# Mutational analysis of an antibody Fv designed against Adf-1

A methionine on one helix stood out at the largely charged site on the target, transcription factor Adf-1 from Eumeta variegata. All structures and binding outcomes were computed, and none was checked by experiment.

Target sequence: MTDDLIELVRQRKVIYDSKCKDYKDHFMRNAAWEEIAEILEQPVNKCKDDWAKLRNAFASALKRRRNKKSGQAAAALVPWKYEESLSFLLPYMECRSTKQM

Starting Fv: VH: QVQLVQSGGGVVQPRRSLRLSCAASGFTSSNGQMHWVRQAPGKGLEWVAVIGPSPSTTYYADSVKGRFTVSRDNSKNTLYLQMNSLRAEDTSVYYCARGEPFPLPPYGFIEVMATWGQGTLVTVSS VL: QPVLTQPPSASGSPGQRVTISCSGSSSNIGGTYVNWYQQLPGTAPKLLIYSNNKRPSGVPDRFSGSKSGTSASLAISGLQSEDEAVYYCAASKKKRALVWVFGGGTKLTVL

Predicted structure:
Amino acid sequence: MTDDLIELVRQRKVIYDSKCKDYKDHFMRNAAWEEIAEILEQPVNKCKDDWAKLRNAFASALKRRRNKKSGQAAAALVPWKYEESLSFLLPYMECRSTKQM
Amino acid sequence: QVQLVQSGGGVVQPRRSLRLSCAASGFTSSNGQMHWVRQAPGKGLEWVAVIGPSPSTTYYADSVKGRFTVSRDNSKNTLYLQMNSLRAEDTSVYYCARGEPFPLPPYGFIEVMATWGQGTLVTVSS
Amino acid sequence: QPVLTQPPSASGSPGQRVTISCSGSSSNIGGTYVNWYQQLPGTAPKLLIYSNNKRPSGVPDRFSGSKSGTSASLAISGLQSEDEAVYYCAASKKKRALVWVFGGGTKLTVL
Repeated sequence: MTDDLIELVRQRKVIYDSKCKDYKDHFMRNAAWEEIAEILEQPVNKCKDDWAKLRNAFASALKRRRNKKSGQAAAALVPWKYEESLSFLLPYMECRSTKQM
Repeated sequence: QVQLVQSGGGVVQPRRSLRLSCAASGFTSSNGQMHWVRQAPGKGLEWVAVIGPSPSTTYYADSVKGRFTVSRDNSKNTLYLQMNSLRAEDTSVYYCARGEPFPLPPYGFIEVMATWGQGTLVTVSS
Repeated sequence: QPVLTQPPSASGSPGQRVTISCSGSSSNIGGTYVNWYQQLPGTAPKLLIYSNNKRPSGVPDRFSGSKSGTSASLAISGLQSEDEAVYYCAASKKKRALVWVFGGGTKLTVL
């Protein structure tokens, strides 16, 4: 279920790619979510809410990874379960970072 | 050019194990889904397993669940299939296939098994 | 065995049009996208149609696909001897977006 949601979102750039032509188009984004919900046989709002939780958890996981050199013992960090599966989001969460050069 | 080169096939006895490899080369895009698909002699294609692009996610056909394990090493661009407790019915040509992004306007893309390896024969025979 | 049902064989003469059907269910074709593969003897499958009706680059426009309800169809117009092959439909499963199923394949003979 969670892995299936992640994959379906990954394939629908309009949901997460700010460079996508229709990114700000509420109709296109809603149509994408309705398709995901139909495929998963889940309510649209549940799919959106589950995705929001995943995005927030991923942002927290990235922050923890950045902060490990600021005082935490390296052995205490375990990658969050979905961190690799959500790595396709990295370009869209770091778009102002110079490390993307 | 882009290609998937397979190795590791052969003849084995029932209840034994075998590991298949599938090496990817020539691809310029990031990792996609990788699949195993098999074809018994004279029969059709049967989907076997998938591993996601960031190798945390796997699914298996019911016919191989608990016996086969798919894995990948992204640093070597290589896909593996560990086949345990082999049965005569597992005799097949095994193909690896890489998911490629194809346009799906207006939303994004769909990932499609578009690049296939040459196939490797596994024969399970007493 | 195959989750998607295809006729085991089809035939046509050069220049004619042939259709190959693929029957599934609401848990696959009915709610997902259908791909078609061509397999020539002794070779790996080749992608022919993706997303129900779209052709990848290099596939002639005489190949077309369609989907209606829980069924899909591949049409080949202007048959040529090189079209003699086995054709497979494939679809992903609802709720399991990474899981695929294949049809049993249709052997096309060009008379």

Binder residues are marked HC (heavy chain) or LC (light chain), and unmarked residues belong to the target. Numbering is sequential along each chain. Each mutant was built on and compared with the template, the best design up to that point.

## 1. HC 57, HC 109 and LC 96

Mutating T to L at HC position 57, F to S at HC 109 and R to N at LC 96 pushed predicted binding far downward. In the template, HC T57 hydrogen-bonded to D3, HC F109 lay against R10, Q11 and K13, and LC R96 grazed D4. The mutant could not be placed reliably, and the three effects were inseparable.

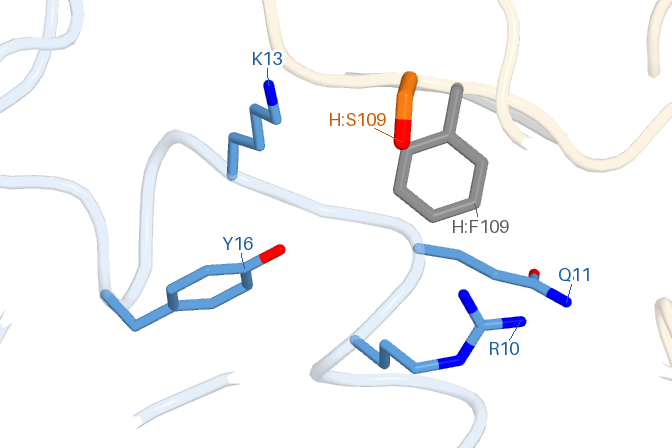
F (gray) to S (orange) at HC 109, with target R10, Q11, K13 and Y16 in blue. These views use one predicted model apiece and draw its polar contacts as dashes; only those that persist from model to model count as bonds in the text.

## 2. HC 54 and LC 31

With S to Q at HC position 54 and G to E at LC 31, expected binding was weaker than the template's. HC S54 had rested against E84 and S85, while LC G31 skimmed I39. Either larger side chain may have crowded the interface, although the mutant's pose was uncertain.

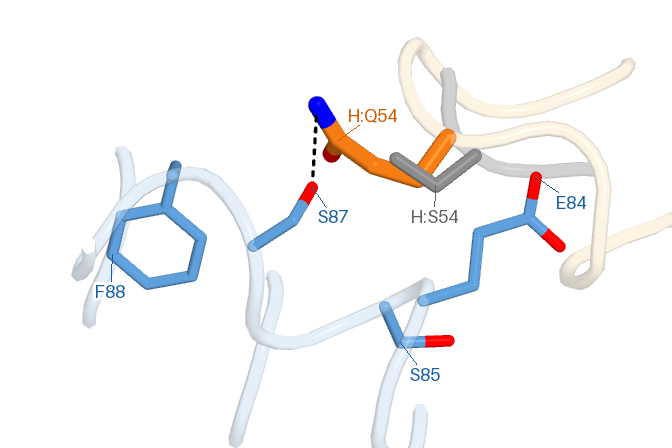
S to Q at HC 54, with target E84, S85, S87 and F88.

## 3. HC 106

The mutant with P to N at HC position 106 was modelled to associate less readily than the template. This CDR-H3 proline had met the helical methionine, M28. No dependable pose emerged, but a polar amide plausibly suited that nonpolar partner less well and loosened the loop.

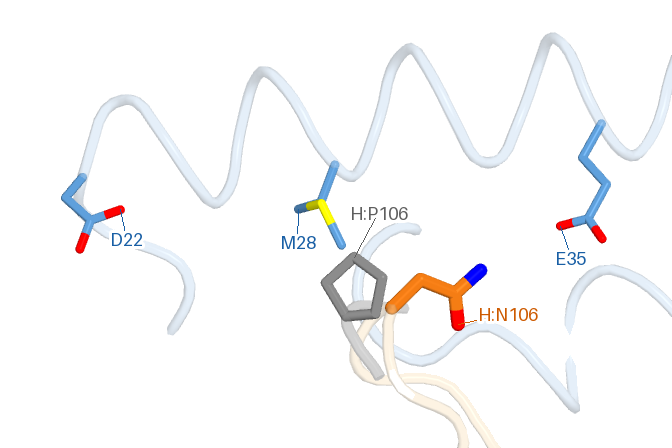
P to N at HC 106, with target D22, M28 and E35.

## 4. LC 98

Changing L to N at LC position 98 drove predicted binding sharply downward. The CDR-L3 leucine had leaned on E7, and the mutant had no clear placement. Even glutamate offers nonpolar methylene groups, which leucine probably covered better than asparagine could.

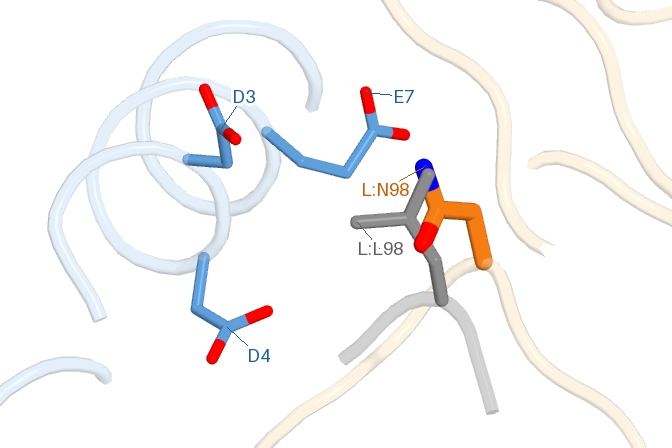
L to N at LC 98, with target D3, D4 and E7.

## 5. HC 107

For Y to E at HC position 107, expected binding fell below the template's. The tyrosine had nestled among R12, V14, A31 and A32, pairing its backbone with those of K13 and V14. The new pose was unresolved, but a carboxylate presumably made a poor substitute for a ring on this partly nonpolar patch.

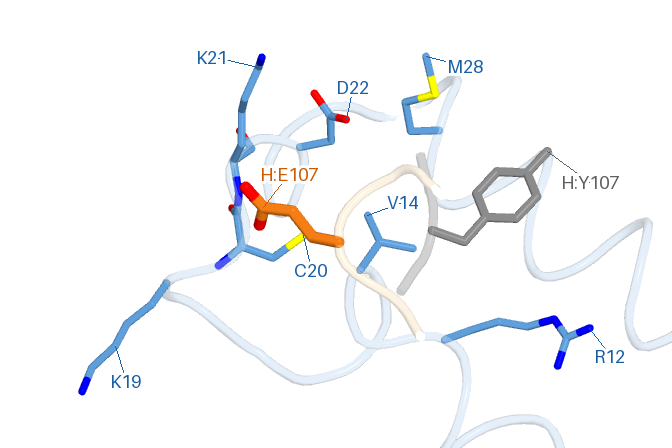
Y to E at HC 107, overlaid on the template's pose, with target R12, V14, D22 and M28.

## 6. HC 59, HC 111 and LC 96

With Y to V at HC position 59, E to P at HC 111 and R to G at LC 96, the Fv was predicted to associate far less readily. HC Y59 had hydrogen-bonded to D4, which LC R96 only brushed. HC E111, despite the like-charged E7 nearby, had formed a salt bridge with R10 and a backbone hydrogen bond to Q11. Several polar contacts were thus at risk, and no trustworthy pose showed which mattered.

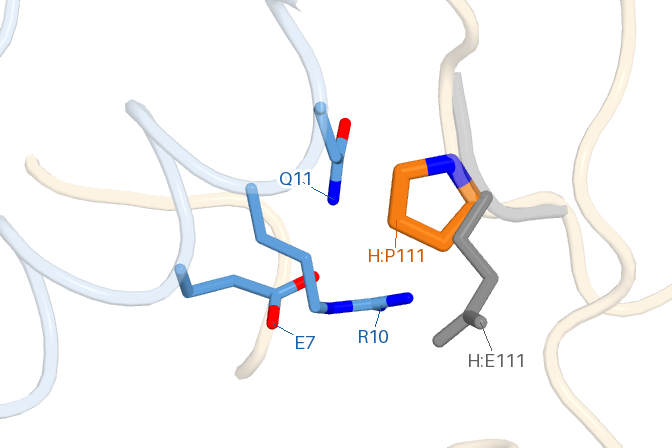
E to P at HC 111, overlaid on the template's pose, with target E7, R10 and Q11.

## 7. HC 109

On its own, F to T at HC position 109 sent predicted binding steeply downward. The phenylalanine had spanned R10, Q11 and K13 and shared a main-chain hydrogen bond with Q11. The mutant's placement was doubtful, but threonine was probably too small to cover those long side chains.

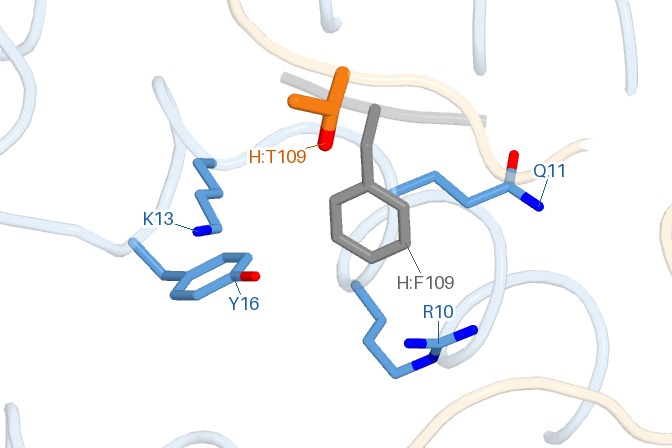
F to T at HC 109, with target R10, Q11, K13 and Y16.

## 8. HC 109

For F to L at HC position 109, expected binding was far weaker than the template's. Leucine kept a hydrophobic group for R10, Q11 and K13, yet gave no reliable pose. This suggested that the ring's size or flat shape mattered beyond hydrophobicity.

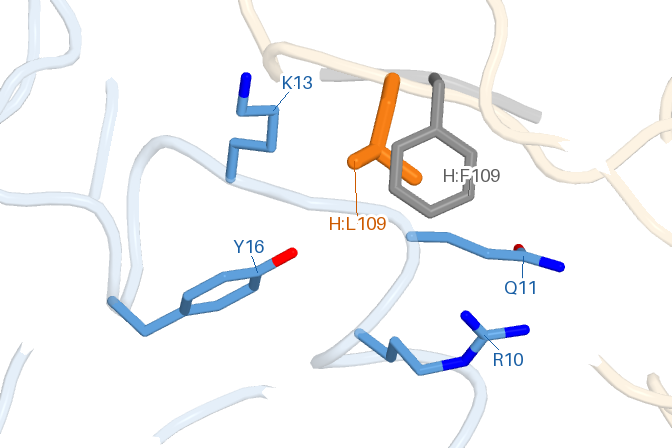
F to L at HC 109, with target R10, Q11, K13 and Y16.

## 9. HC 55

The mutant with P to A at HC position 55 was modelled to associate more readily and became the template. Proline had packed against E84, whereas alanine scarcely reached it, so the contacts did not explain the gain. Removing proline's backbone constraint may have let CDR-H2 settle more comfortably.

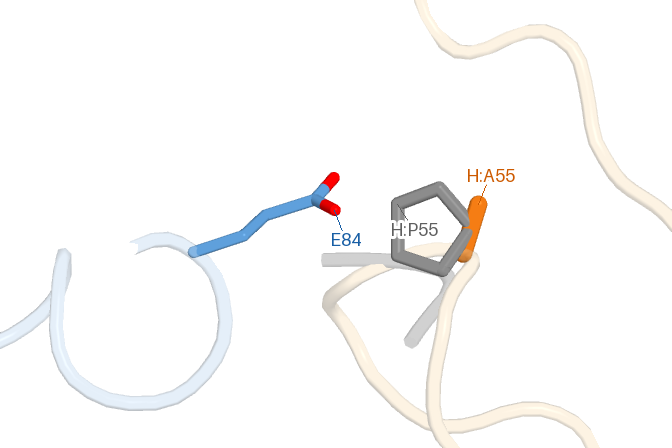
P to A at HC 55, with target E84.

## 10. LC 31

Mutating G to M at LC position 31 lowered predicted binding greatly. Glycine had only skimmed I39, while methionine pressed against both E38 and I39. However, hydrogen bonds from HC S54 to S85 and from the HC E111 backbone to Q11 disappeared, as did packing between LC Y33 and E35. The added bulk may have shifted the wider interface.

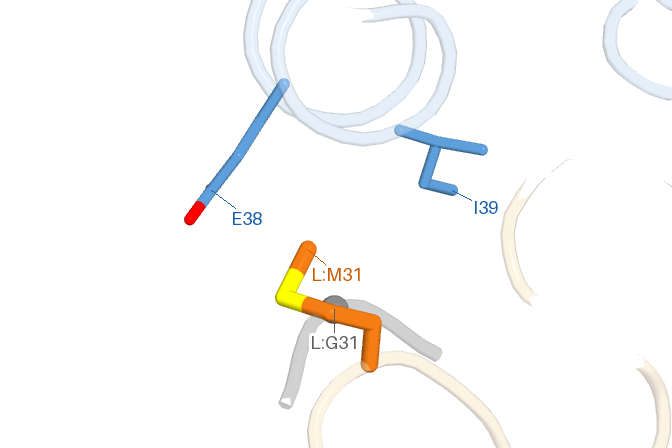
G to M at LC 31, with target E38 and I39.

## 11. HC 107, HC 108 and LC 33

With Y to R at HC position 107, G to R at HC 108 and Y to R at LC 33, expected binding was weaker than the template's. HC R108 and LC R33 both formed salt bridges with E35. However, HC R107 traded the tyrosine's packing against R12, A31 and A32 for C20 and lost the backbone bond to V14. HC P53 also left R10, and LC K94 lost its bridge to E38. The new charge pairs apparently failed to compensate.

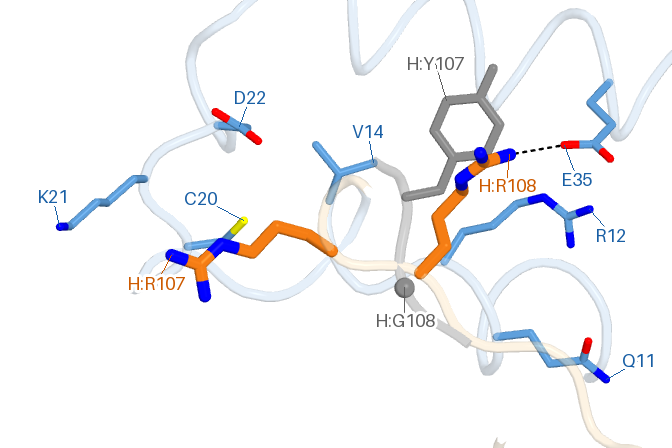
Y to R at HC 107 and G to R at HC 108, with the template overlaid on the new pose, beside target R12, V14, C20 and E35.

## 12. HC 109

With F to P at HC position 109, the Fv was computed to associate far less readily than the template. No credible pose was found. Proline lacks both the aromatic ring that covered R10, Q11 and K13 and an amide hydrogen, so backbone pairing with Q11 may also have suffered.

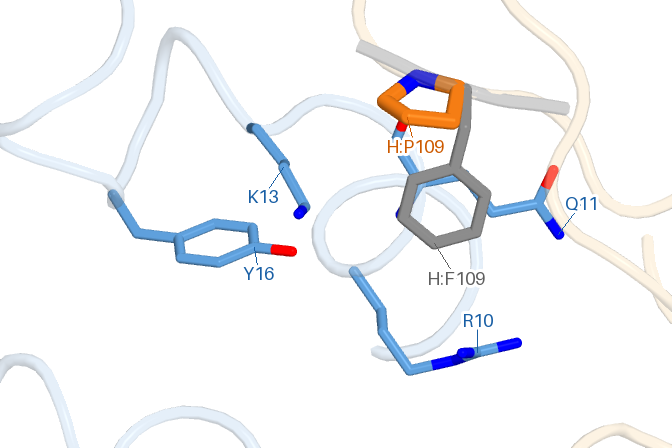
F to P at HC 109, overlaid on the template's pose, with target R10, Q11, K13 and Y16.

## 13. HC 31 and HC 54

Together, N to L at HC position 31 and S to F at HC 54 pushed predicted binding downward. HC L31 lost a marginal contact with R10. HC F54 stayed against E84 and reached S87 and F88, but gave up serine's hydrogen bond to S85. The HC E111 bond to Q11 and LC Y33 packing against E35 also vanished, and a new hydrogen bond from HC Y107 to E35 seemingly did not offset the losses.

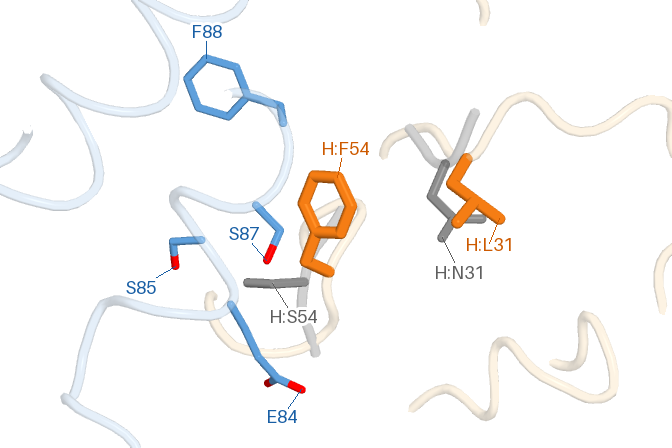
S to F at HC 54 and N to L at HC 31, with target E84, S85, S87 and F88.

## 14. HC 54, HC 57 and HC 108

For S to R at HC position 54, T to H at HC 57 and G to L at HC 108, expected binding was far below the template's. HC S54 and HC T57 had both hydrogen-bonded to S85, and HC G108 had lightly touched Q11 and K13. All three replacements were larger, making crowding plausible, but the pose was too uncertain to tell.

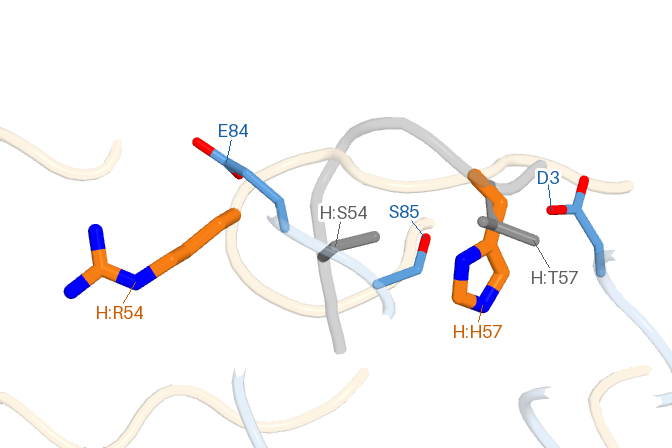
S to R at HC 54 and T to H at HC 57, with target D3, E84 and S85.

## 15. HC 56 and LC 33

The mutant with S to G at HC position 56 and Y to T at LC 33 was predicted to associate less readily. HC 56 remained at the fringe of E84 and S85, while LC T33 lost the tyrosine's hydrogen bond and packing with E35. Elsewhere, HC Y107 gained a bond to E35 and HC S54 switched its bond from S85 to the E84 backbone. Backbone bonds from HC E111 to Q11 and LC K95 to I39 broke. Neither mutation could be blamed alone.

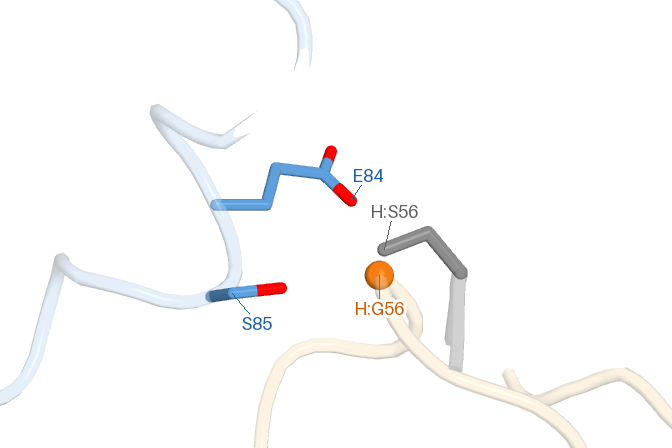
S to G at HC 56, with target E84 and S85.

## 16. HC 107 and LC 95

Combining Y to F at HC position 107 with K to R at LC 95 pushed predicted binding upward, and both entered the template. HC F107 kept the tyrosine's contacts and added packing against V14 and E35, suggesting that the hydroxyl was dispensable. LC R95 preserved the E41 salt bridge and I39 backbone bond while touching M1 instead of L40. HC S54 lost its bond to S85. Either mutation could have supplied the gain.

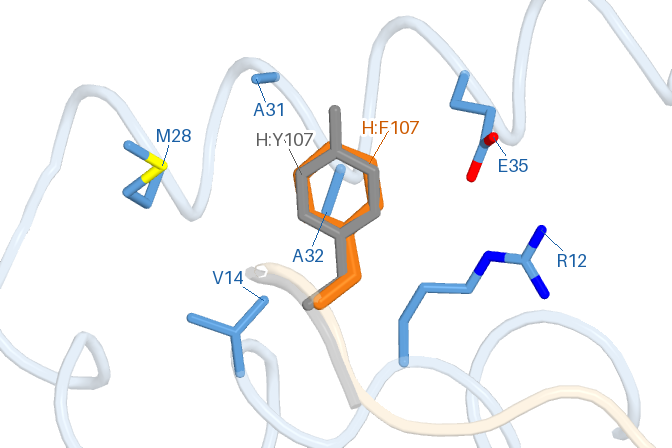
Y to F at HC 107, with target R12, V14, M28, A31, A32 and E35.

## 17. HC 32, HC 54 and HC 57

With G to P at HC position 32, S to T at HC 54 and T to S at HC 57, expected binding was much weaker than the template's. HC T54 retained E84 but lost S85, HC S57 added a hydrogen bond to D3, and HC 32 made no stable contact before or after. These modest changes did not account for so large a drop, though proline may have strained CDR-H1.

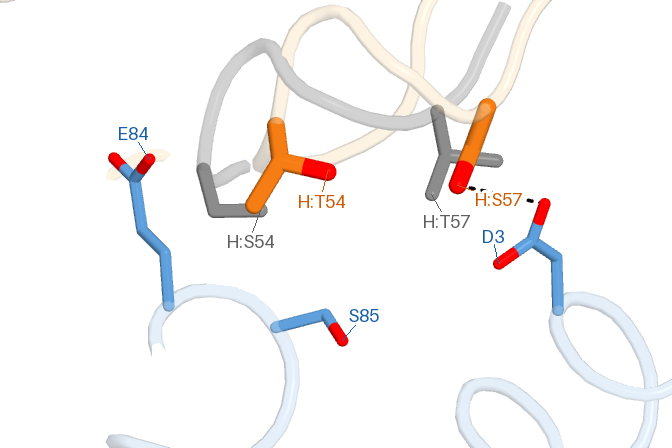
S to T at HC 54 and T to S at HC 57, with target D3, E84 and S85.

## 18. HC 54, HC 104 and LC 92

The mutant with S to A at HC position 54, L to N at HC 104 and S to R at LC 92 was modelled to associate more readily, and all three mutations were kept. HC A54 still lay against E84 and S85, HC N104 lost a faint contact with R12, and LC R92 just reached Q11. Elsewhere, the HC A55 backbone gained a hydrogen bond to E84, HC F107 met M28, and LC A97 met E7. This suggested a closer overall fit, attributable to no single mutation.

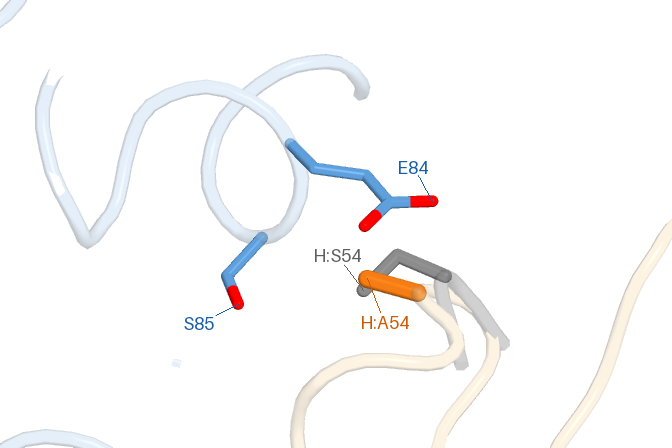
S to A at HC 54, with target E84 and S85.

## The best design and the target's preferences

Mutant 18 was the best overall, with a confidently modelled interface and far better predicted binding than the starting Fv. Its new residues were HC A54, HC A55, HC N104, HC F107, LC R92 and LC R95.

Final Fv: VH: QVQLVQSGGGVVQPRRSLRLSCAASGFTSSNGQMHWVRQAPGKGLEWVAVIGPAASTTYYADSVKGRFTVSRDNSKNTLYLQMNSLRAEDTSVYYCARGEPFPNPPFGFIEVMATWGQGTLVTVSS VL: QPVLTQPPSASGSPGQRVTISCSGSSSNIGGTYVNWYQQLPGTAPKLLIYSNNKRPSGVPDRFSGSKSGTSASLAISGLQSEDEAVYYCAARKKRRALVWVFGGGTKLTVL

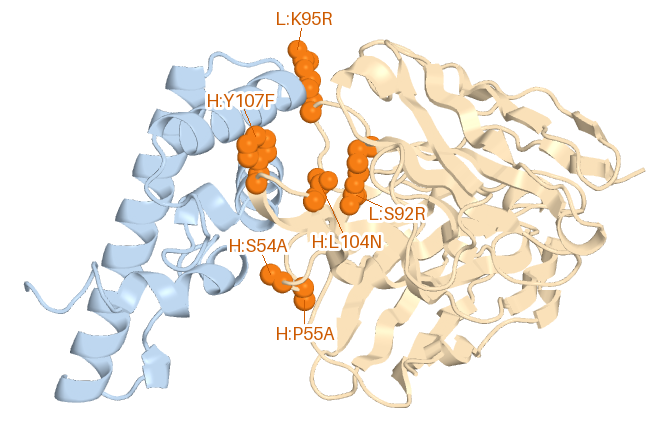
The final complex, with the target pale blue, the binder pale orange and side chains differing from the start as orange spheres.

The predictions favored two aromatic residues in CDR-H3, both making backbone hydrogen bonds to the target. One was phenylalanine at HC 109, across R10, Q11 and K13, and the other was phenylalanine or tyrosine at HC 107, by R12, V14, A31 and A32. They also favored nonpolar packing by HC P106 against M28 and LC L98 against E7, and alanine over proline at HC 55.

Complementary polar groups surrounded this core in the final model. LC K94, LC R95 and LC R96 paired with E38, E41 and D4, respectively, and HC E111 with R10. Hydrogen bonds linked HC Q33 to E7, HC T57 to S85, HC Y59 to D4 and LC Y33 to E35. None of these positions was tested alone.

The predictions argued against nonaromatic replacements at HC 107 or HC 109, asparagine at HC 106 or LC 98, and bulk at LC 31. They also leaned toward keeping HC 54 as small as serine or alanine, although that evidence came only from combined mutations. Extra packing or salt bridges were generally disfavored when several established contacts were lost in exchange.